Our target was a peptide chain release factor domain-containing protein from Chlamydiota, possibly a single domain of it: MGALPEKRREPQMEEFLNHFEELQNDMLNIEQILNEREKSGSSFDTIAKELESLKEDAEDRLLDMQQLFNQNPTLFPKHTEKLLFQCNSLLQNLHPDYLSQKRWSFQARLLSDFRKNLS

We started from this 66-residue minibinder: SISPKNARIIRRIIERLRERSGGNPELDAALDILESLVDLAEKNDDVSIPIPYSILNKIDEAIDEL

Backbone model:
């Protein structure tokens, strides 16, 4: 087994982080749309299609992340499963009944905190 | 709310949590309820099924303890 000139992370982790970055982008866009709707007072129907599109992409990213985690769980920090559940739960809360009960927000630091735990 | 795609993701999470539960009765009961909702969502592929916050909270708290 030969040494390679540049070894930073396993390919599985790199792919996971790429999906996570896109998931974060989706979540931040969702948050922005919800905040703008709240400020304008417009109905949920005016944003429903855009939210569905973002939710669908985020679900695809989470599915890929879950599959990568399942292939080699020991590659990932102990809290990775909790992270995946939390992100999935946030997507479930994109429903008028739940949005009326609690403000929907995404912690923008989630990815950077995850990266810090990789060392 | 549970969409058909979300149901697939949630089912995989349920499977892993059952393996790690260690026989915790509150977690297992919450997972039983969640699995029933997932089964309903998959049988009704054009309907979004809400999950009670109490179930989500119990699972989130249990994950913190794993």

Every structure here was predicted, and every effect on binding was computed from those models rather than measured.

The binder sat with its first and third helices against a mostly helical surface. Its I9 lay against target L62, L63 and N88, while its I13, I59 and I63 gathered around target F85. Salt bridges joined binder K5 to target D60, binder R16 and R20 to target E81, and binder D64 to target K82. The binder's P50, I51 and Y53 met the target around Q92 and Y98.

I'll compare each mutant with the parent, meaning the best design up to that point.

## Mutant 1

The I13Q+P50Y+Y53E substitutions greatly enhanced predicted affinity, and this mutant became the parent. Binder Q13 kept isoleucine's contact with target F85, and its amide added hydrogen bonds to the target's Q66 and L84 backbone. Binder Y50 covered target N93 as well as Y98, while E53 gave up those two residues for a salt bridge to target R103. Any of the three swaps could have contributed.

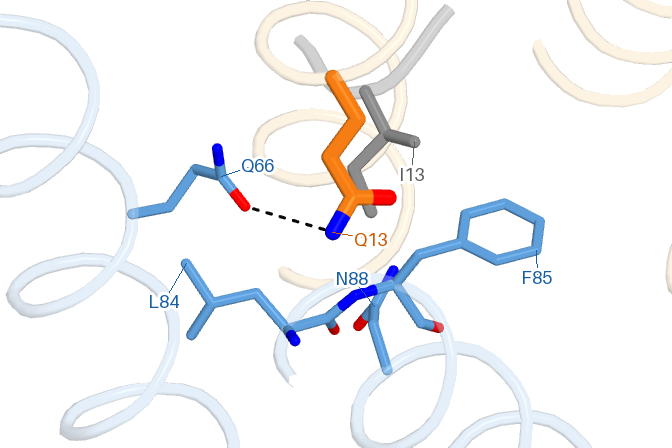
I13Q beside target Q66, L84, F85 and N88, with the old side chain gray, the new one orange and target residues blue. In every panel, a dashed line is a polar contact in that particular model; a bond that most other predictions lack is treated as absent in the text.

## Mutant 2

Under I2F+E53A+I63V, modelled binding was far worse, and no reliable pose emerged. In the parent, I2 had only grazed target Q92, E53 had paired with target R103, and I63 had rested on target K82 and F85. Losing the charge or trimming that packing may have been costly.

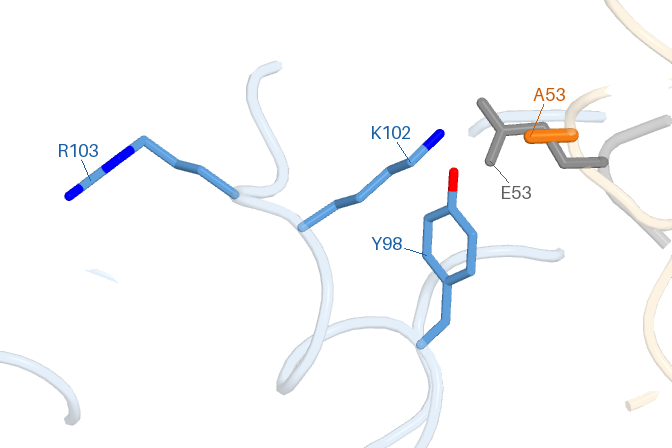
E53A near target Y98, K102 and R103.

## Mutant 3

Carrying I10L+Y50H+I51K, the binder was predicted to bind much less readily, and its placement was uncertain. The parent's I10 had hardly met the target, but its Y50 had covered target N93 and Y98, and its I51 had held target Q92. I suspect the smaller ring and new charge suited that loop poorly.

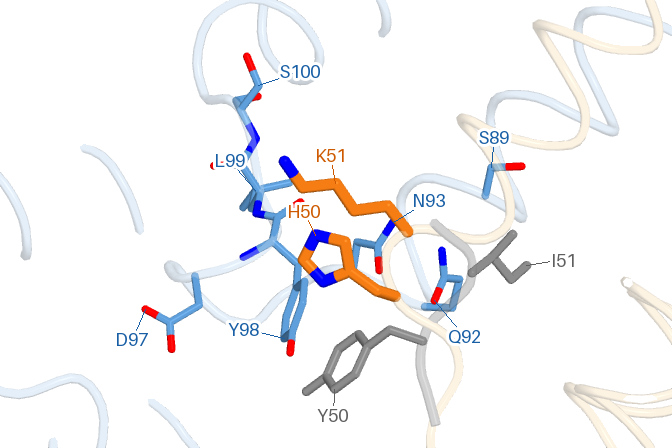
Y50H+I51K laid onto the parent's pose, near target Q92, N93 and Y98.

## Mutant 4

If I had to sum up the prediction for R12L+D60E in a word, it'd be better, and by a wide margin. Both swaps were carried forward. Where arginine had only brushed the surface, binder L12 settled against target Q66 and made a backbone hydrogen bond to target N70. The longer acid at binder 60 kept its bridge to target R103 and shifted its packing from target K82 and F85 to F85 and Q86. A closer fit at either site could explain the gain.

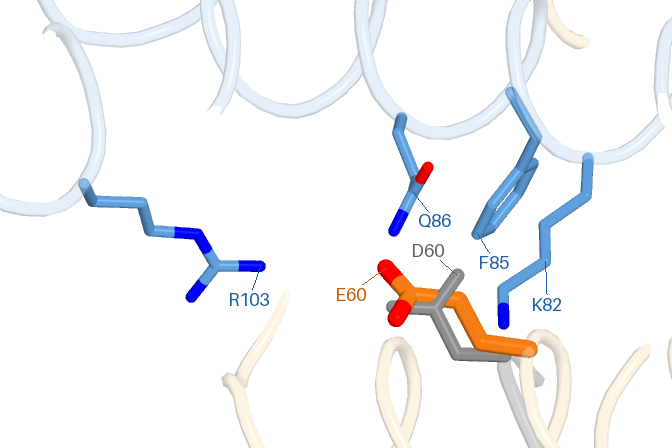
D60E among target K82, F85, Q86 and R103.

## Mutant 5

Versus the parent, Q13V+R16I+D64R was predicted to be much the weaker binder. It gave no trustworthy pose, so I can only reason from the old contacts. Valine at binder 13 lacked the amide that had bonded to target Q66 and L84, and arginine at binder 64 reversed the charge facing target K82. Binder R16 had leaned on target P73.

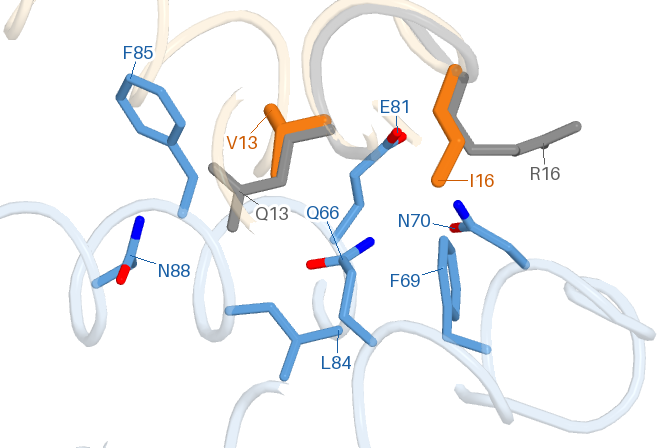
Q13V+R16I overlaid on the parent's pose, near target Q66, F69, E81 and F85.

## Mutant 6

With S3G+N6I+Q13E, computed binding weakened sharply, leaving no dependable complex. All three original residues had made hydrogen bonds: binder S3 to target E59, N6 to target E59 and N88, and Q13 to target Q66 and L84. None of the replacements offered a side-chain donor, which may have mattered.

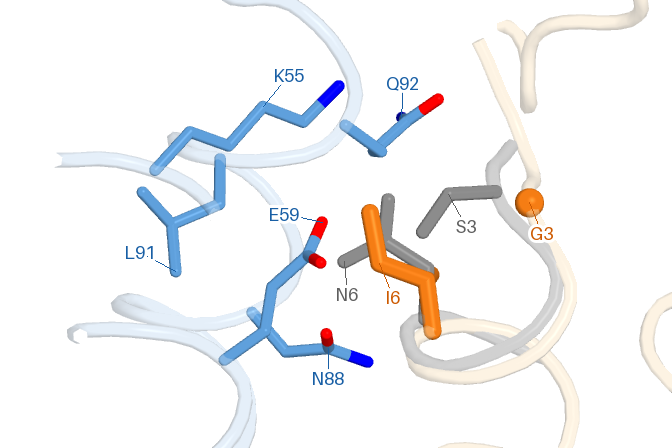
S3G+N6I near target K55, E59, N88 and Q92.

## Mutant 7

The I9V+I51N+E60Q substitutions greatly reduced predicted affinity, and the binder could not be placed with confidence. Valine shortened a side chain nestled among target L62, L63, Q66 and N88. Asparagine replaced a hydrophobic contact with target Q92, and glutamine removed a charge paired with target R103. I can't separate their effects.

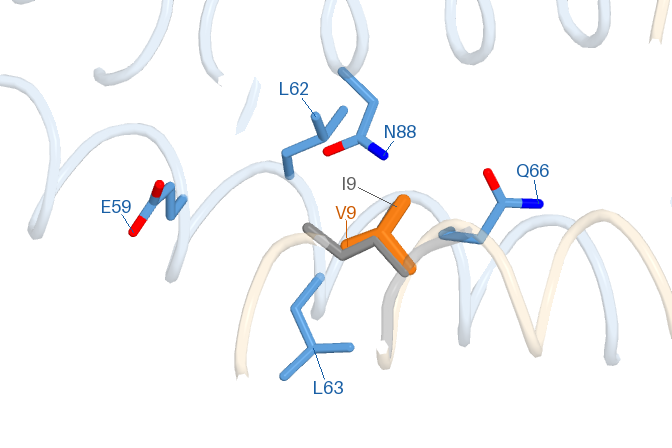
I9V among target L62, L63, Q66 and N88.

## Mutant 8

Under R20A+E53L+I63T, predicted binding was worse. Binder positions 20 and 53 lost their salt bridges to target E81 and R103, and the smaller, polar T63 kept target K82 but lost F85. Binder R16 picked up a bridge to target E81, apparently too little to compensate.

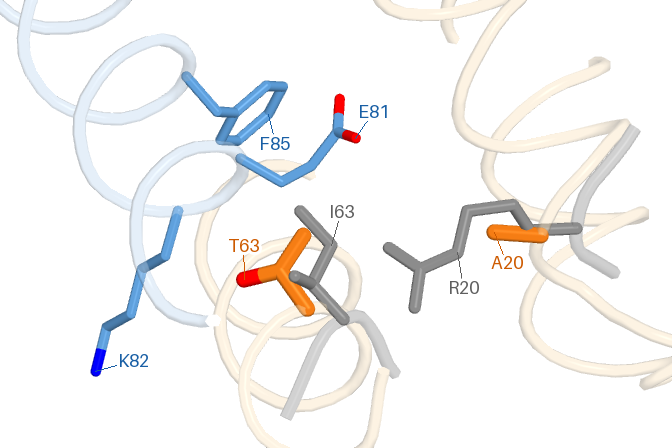
R20A+I63T beside target E81, K82 and F85.

## Mutant 9

Given R16Y+I59V, the binder was expected to bind about as before, so the parent stayed. Binder Y16 spread over target F69, P73 and E81, where arginine had met only P73, and V59 still reached target F85. Binder R20, however, lost its bridge to target E81. Gains and losses may have cancelled.

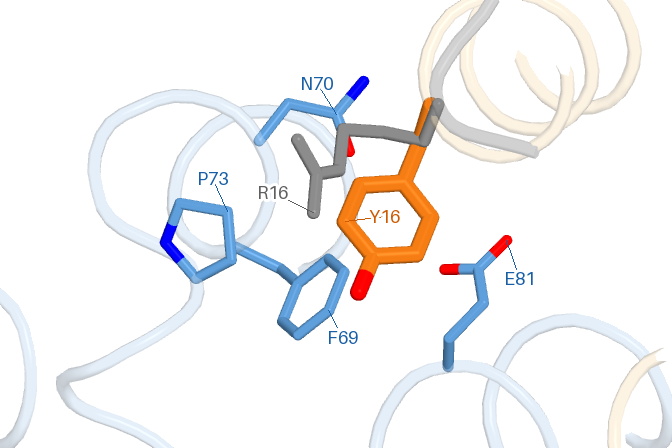
R16Y near target F69, N70, P73 and E81.

## Mutant 10

My word for Q13E+I63A would be worse: predicted binding fell steeply, with no convincing pose. Charged glutamate at binder 13 could not donate glutamine's hydrogen bond to the target's L84 backbone. Alanine at binder 63 was probably too short to pack against target K82 and F85 as isoleucine had.

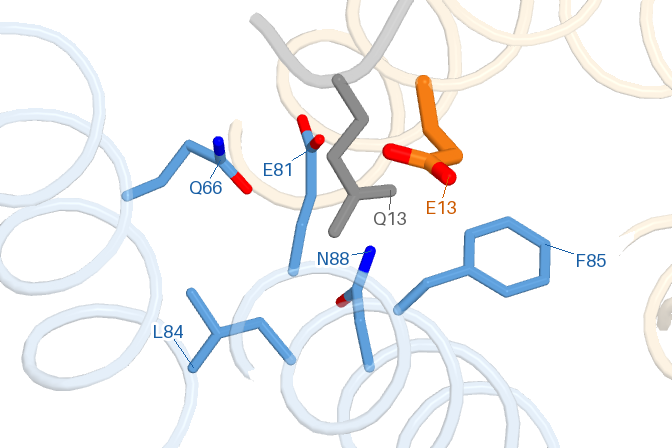
Q13E beside target Q66, E81, L84 and F85.

## Mutant 11

Against the parent, K5I+Q13Y+R16L was modelled as a far weaker binder, with its position unresolved. Isoleucine at binder 5 removed the charge paired with target D60, and tyrosine may have been too bulky for glutamine's place between target Q66 and F85. What binder L16 did to the contact with target P73 was unclear.

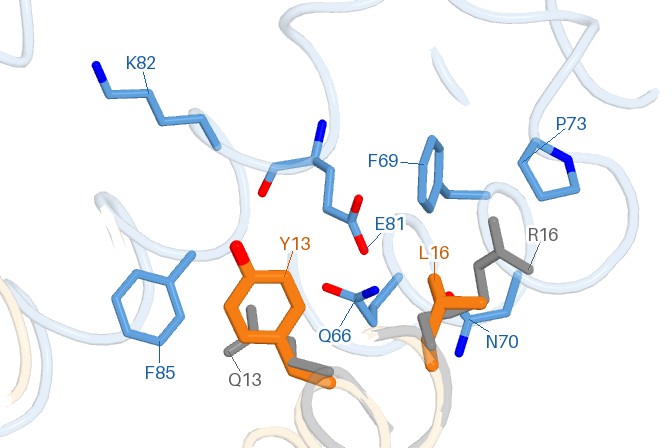
Q13Y+R16L superposed on the parent's pose, near target Q66, F69, P73 and F85.

## Mutant 12

With I9Y+Q13A, predicted binding weakened greatly. Binder Y9 kept isoleucine's neighbours and even hydrogen-bonded to the backbone of target L84 and F85. But binder A13 lost glutamine's bonds and scarcely reached target Q66, and binder E60 lost its bridge to target R103. Reaching the same patch from another position seemed a poor substitute for the glutamine.

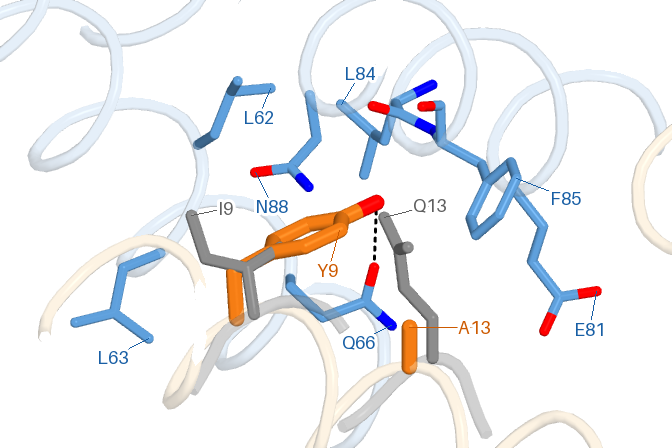
I9Y+Q13A among target L62, L63, Q66, L84 and F85.

## Mutant 13

The N6G+R16Y+L40E substitutions strongly enhanced predicted affinity, giving a new parent. Binder G6 shed asparagine's side-chain contacts but kept the backbone hydrogen bond to target N88. Binder Y16 again covered target F69, P73 and E81, while position 40 made no lasting contact before or after. The binder's S1 and S3 gained backbone hydrogen bonds to target K55 and Q92, so glycine may have let the N-terminus settle closer. Since R16Y had been about neutral alongside I59V, I can't credit the tyrosine alone.

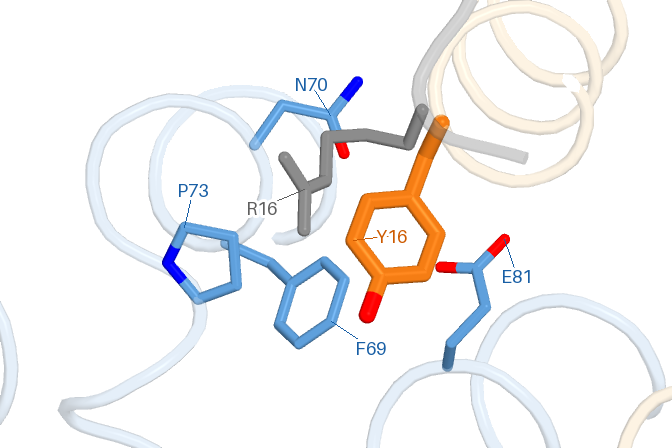
R16Y beside target F69, N70, P73 and E81.

## Mutant 14

Under S1H+I2K+Y50H, computed binding was worse. The binder's first two residues let go of target K55 and Q92, and its S3 and G6 lost hydrogen bonds too, suggesting a loosened N-terminus. The smaller ring of binder H50 kept target Y98 but no longer covered N93 or H95.

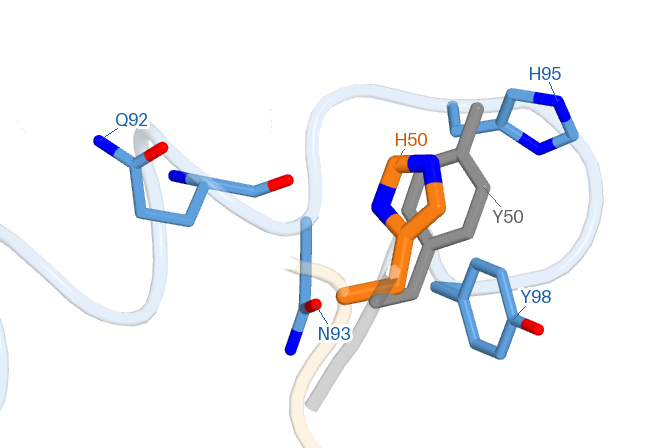
Y50H near target Q92, N93, H95 and Y98.

## Mutant 15

Bearing G6R+I51V, the binder was predicted to bind far less readily. Where glycine had offered only its backbone, binder R6 pressed against target N88 and Q92, and position 51 moved from target S89 and N93 to Q92. Meanwhile, binder S1 and I2 lost their hold on target K55 and Q92. The long arginine may have crowded them out.

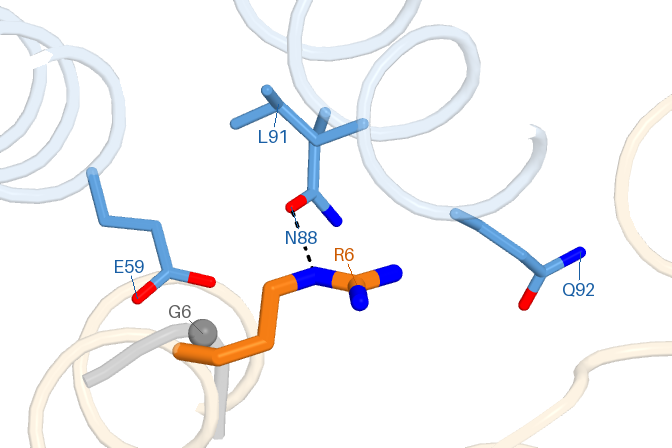
G6R beside target E59, N88, L91 and Q92.

## Mutant 16

In a word, the prediction for S1Y+K5Y+Y50S was worse, and greatly so. Binder Y1 preserved serine's backbone bonds. Binder Y5, though, lost lysine's salt bridge to target D60, and little S50 merely skimmed target N93, leaving H95 and Y98 uncovered. Those two losses seemed the likeliest causes.

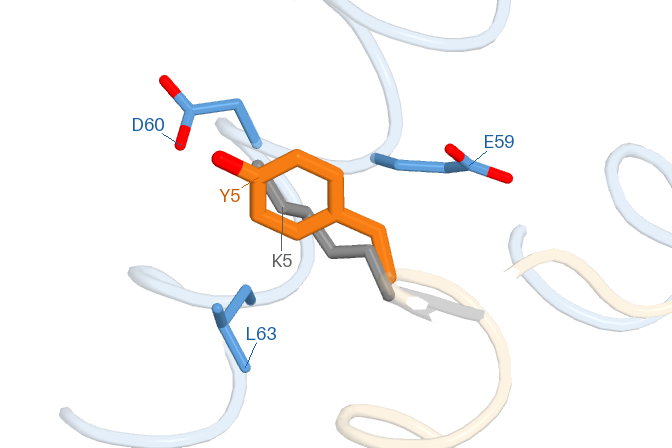
K5Y near target E59, D60 and L63.

## The design and its target

The best design overall was mutant 13, which carried N6G+R12L+I13Q+R16Y+L40E+P50Y+Y53E+D60E. Its interface was confidently modelled, and it was predicted to bind far better than the start.

Here is its sequence: SISPKGARIIRLQIEYLRERSGGNPELDAALDILESLVDEAEKNDDVSIYIPESILNKIEEAIDEL

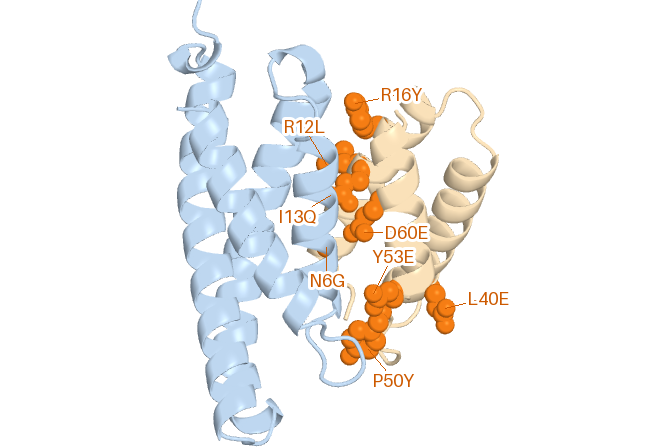
The whole final complex, with the target pale blue, the binder pale orange and side chains that differ from the start as orange spheres.

So what did this target want? The swaps always came in groups, so each preference is an inference. On the binder's first helix, the predictions favored glutamine at 13, bonding to target Q66 and the L84 backbone; every mutant that replaced it fared far worse. Around it, they favored a positive charge at 5 for target D60, isoleucine at 9 for target L62 and L63, and leucine at 12 for target Q66, with room for tyrosine at 16.

On the binder's third helix, they favored acids at 53 and 60 for target R103, another at 64 for target K82, and hydrophobic side chains at 59 and 63 against target F85. In the preceding loop, they favored tyrosine at 50 across target N93, H95 and Y98, with isoleucine at 51. Glycine at binder 6 went with an N-terminus held against target K55 and Q92.

The predictions argued against crowding that terminus, shrinking the binder's side chains at 50 or 63, removing the charges facing target D60 and R103, and giving up the amide at binder 13.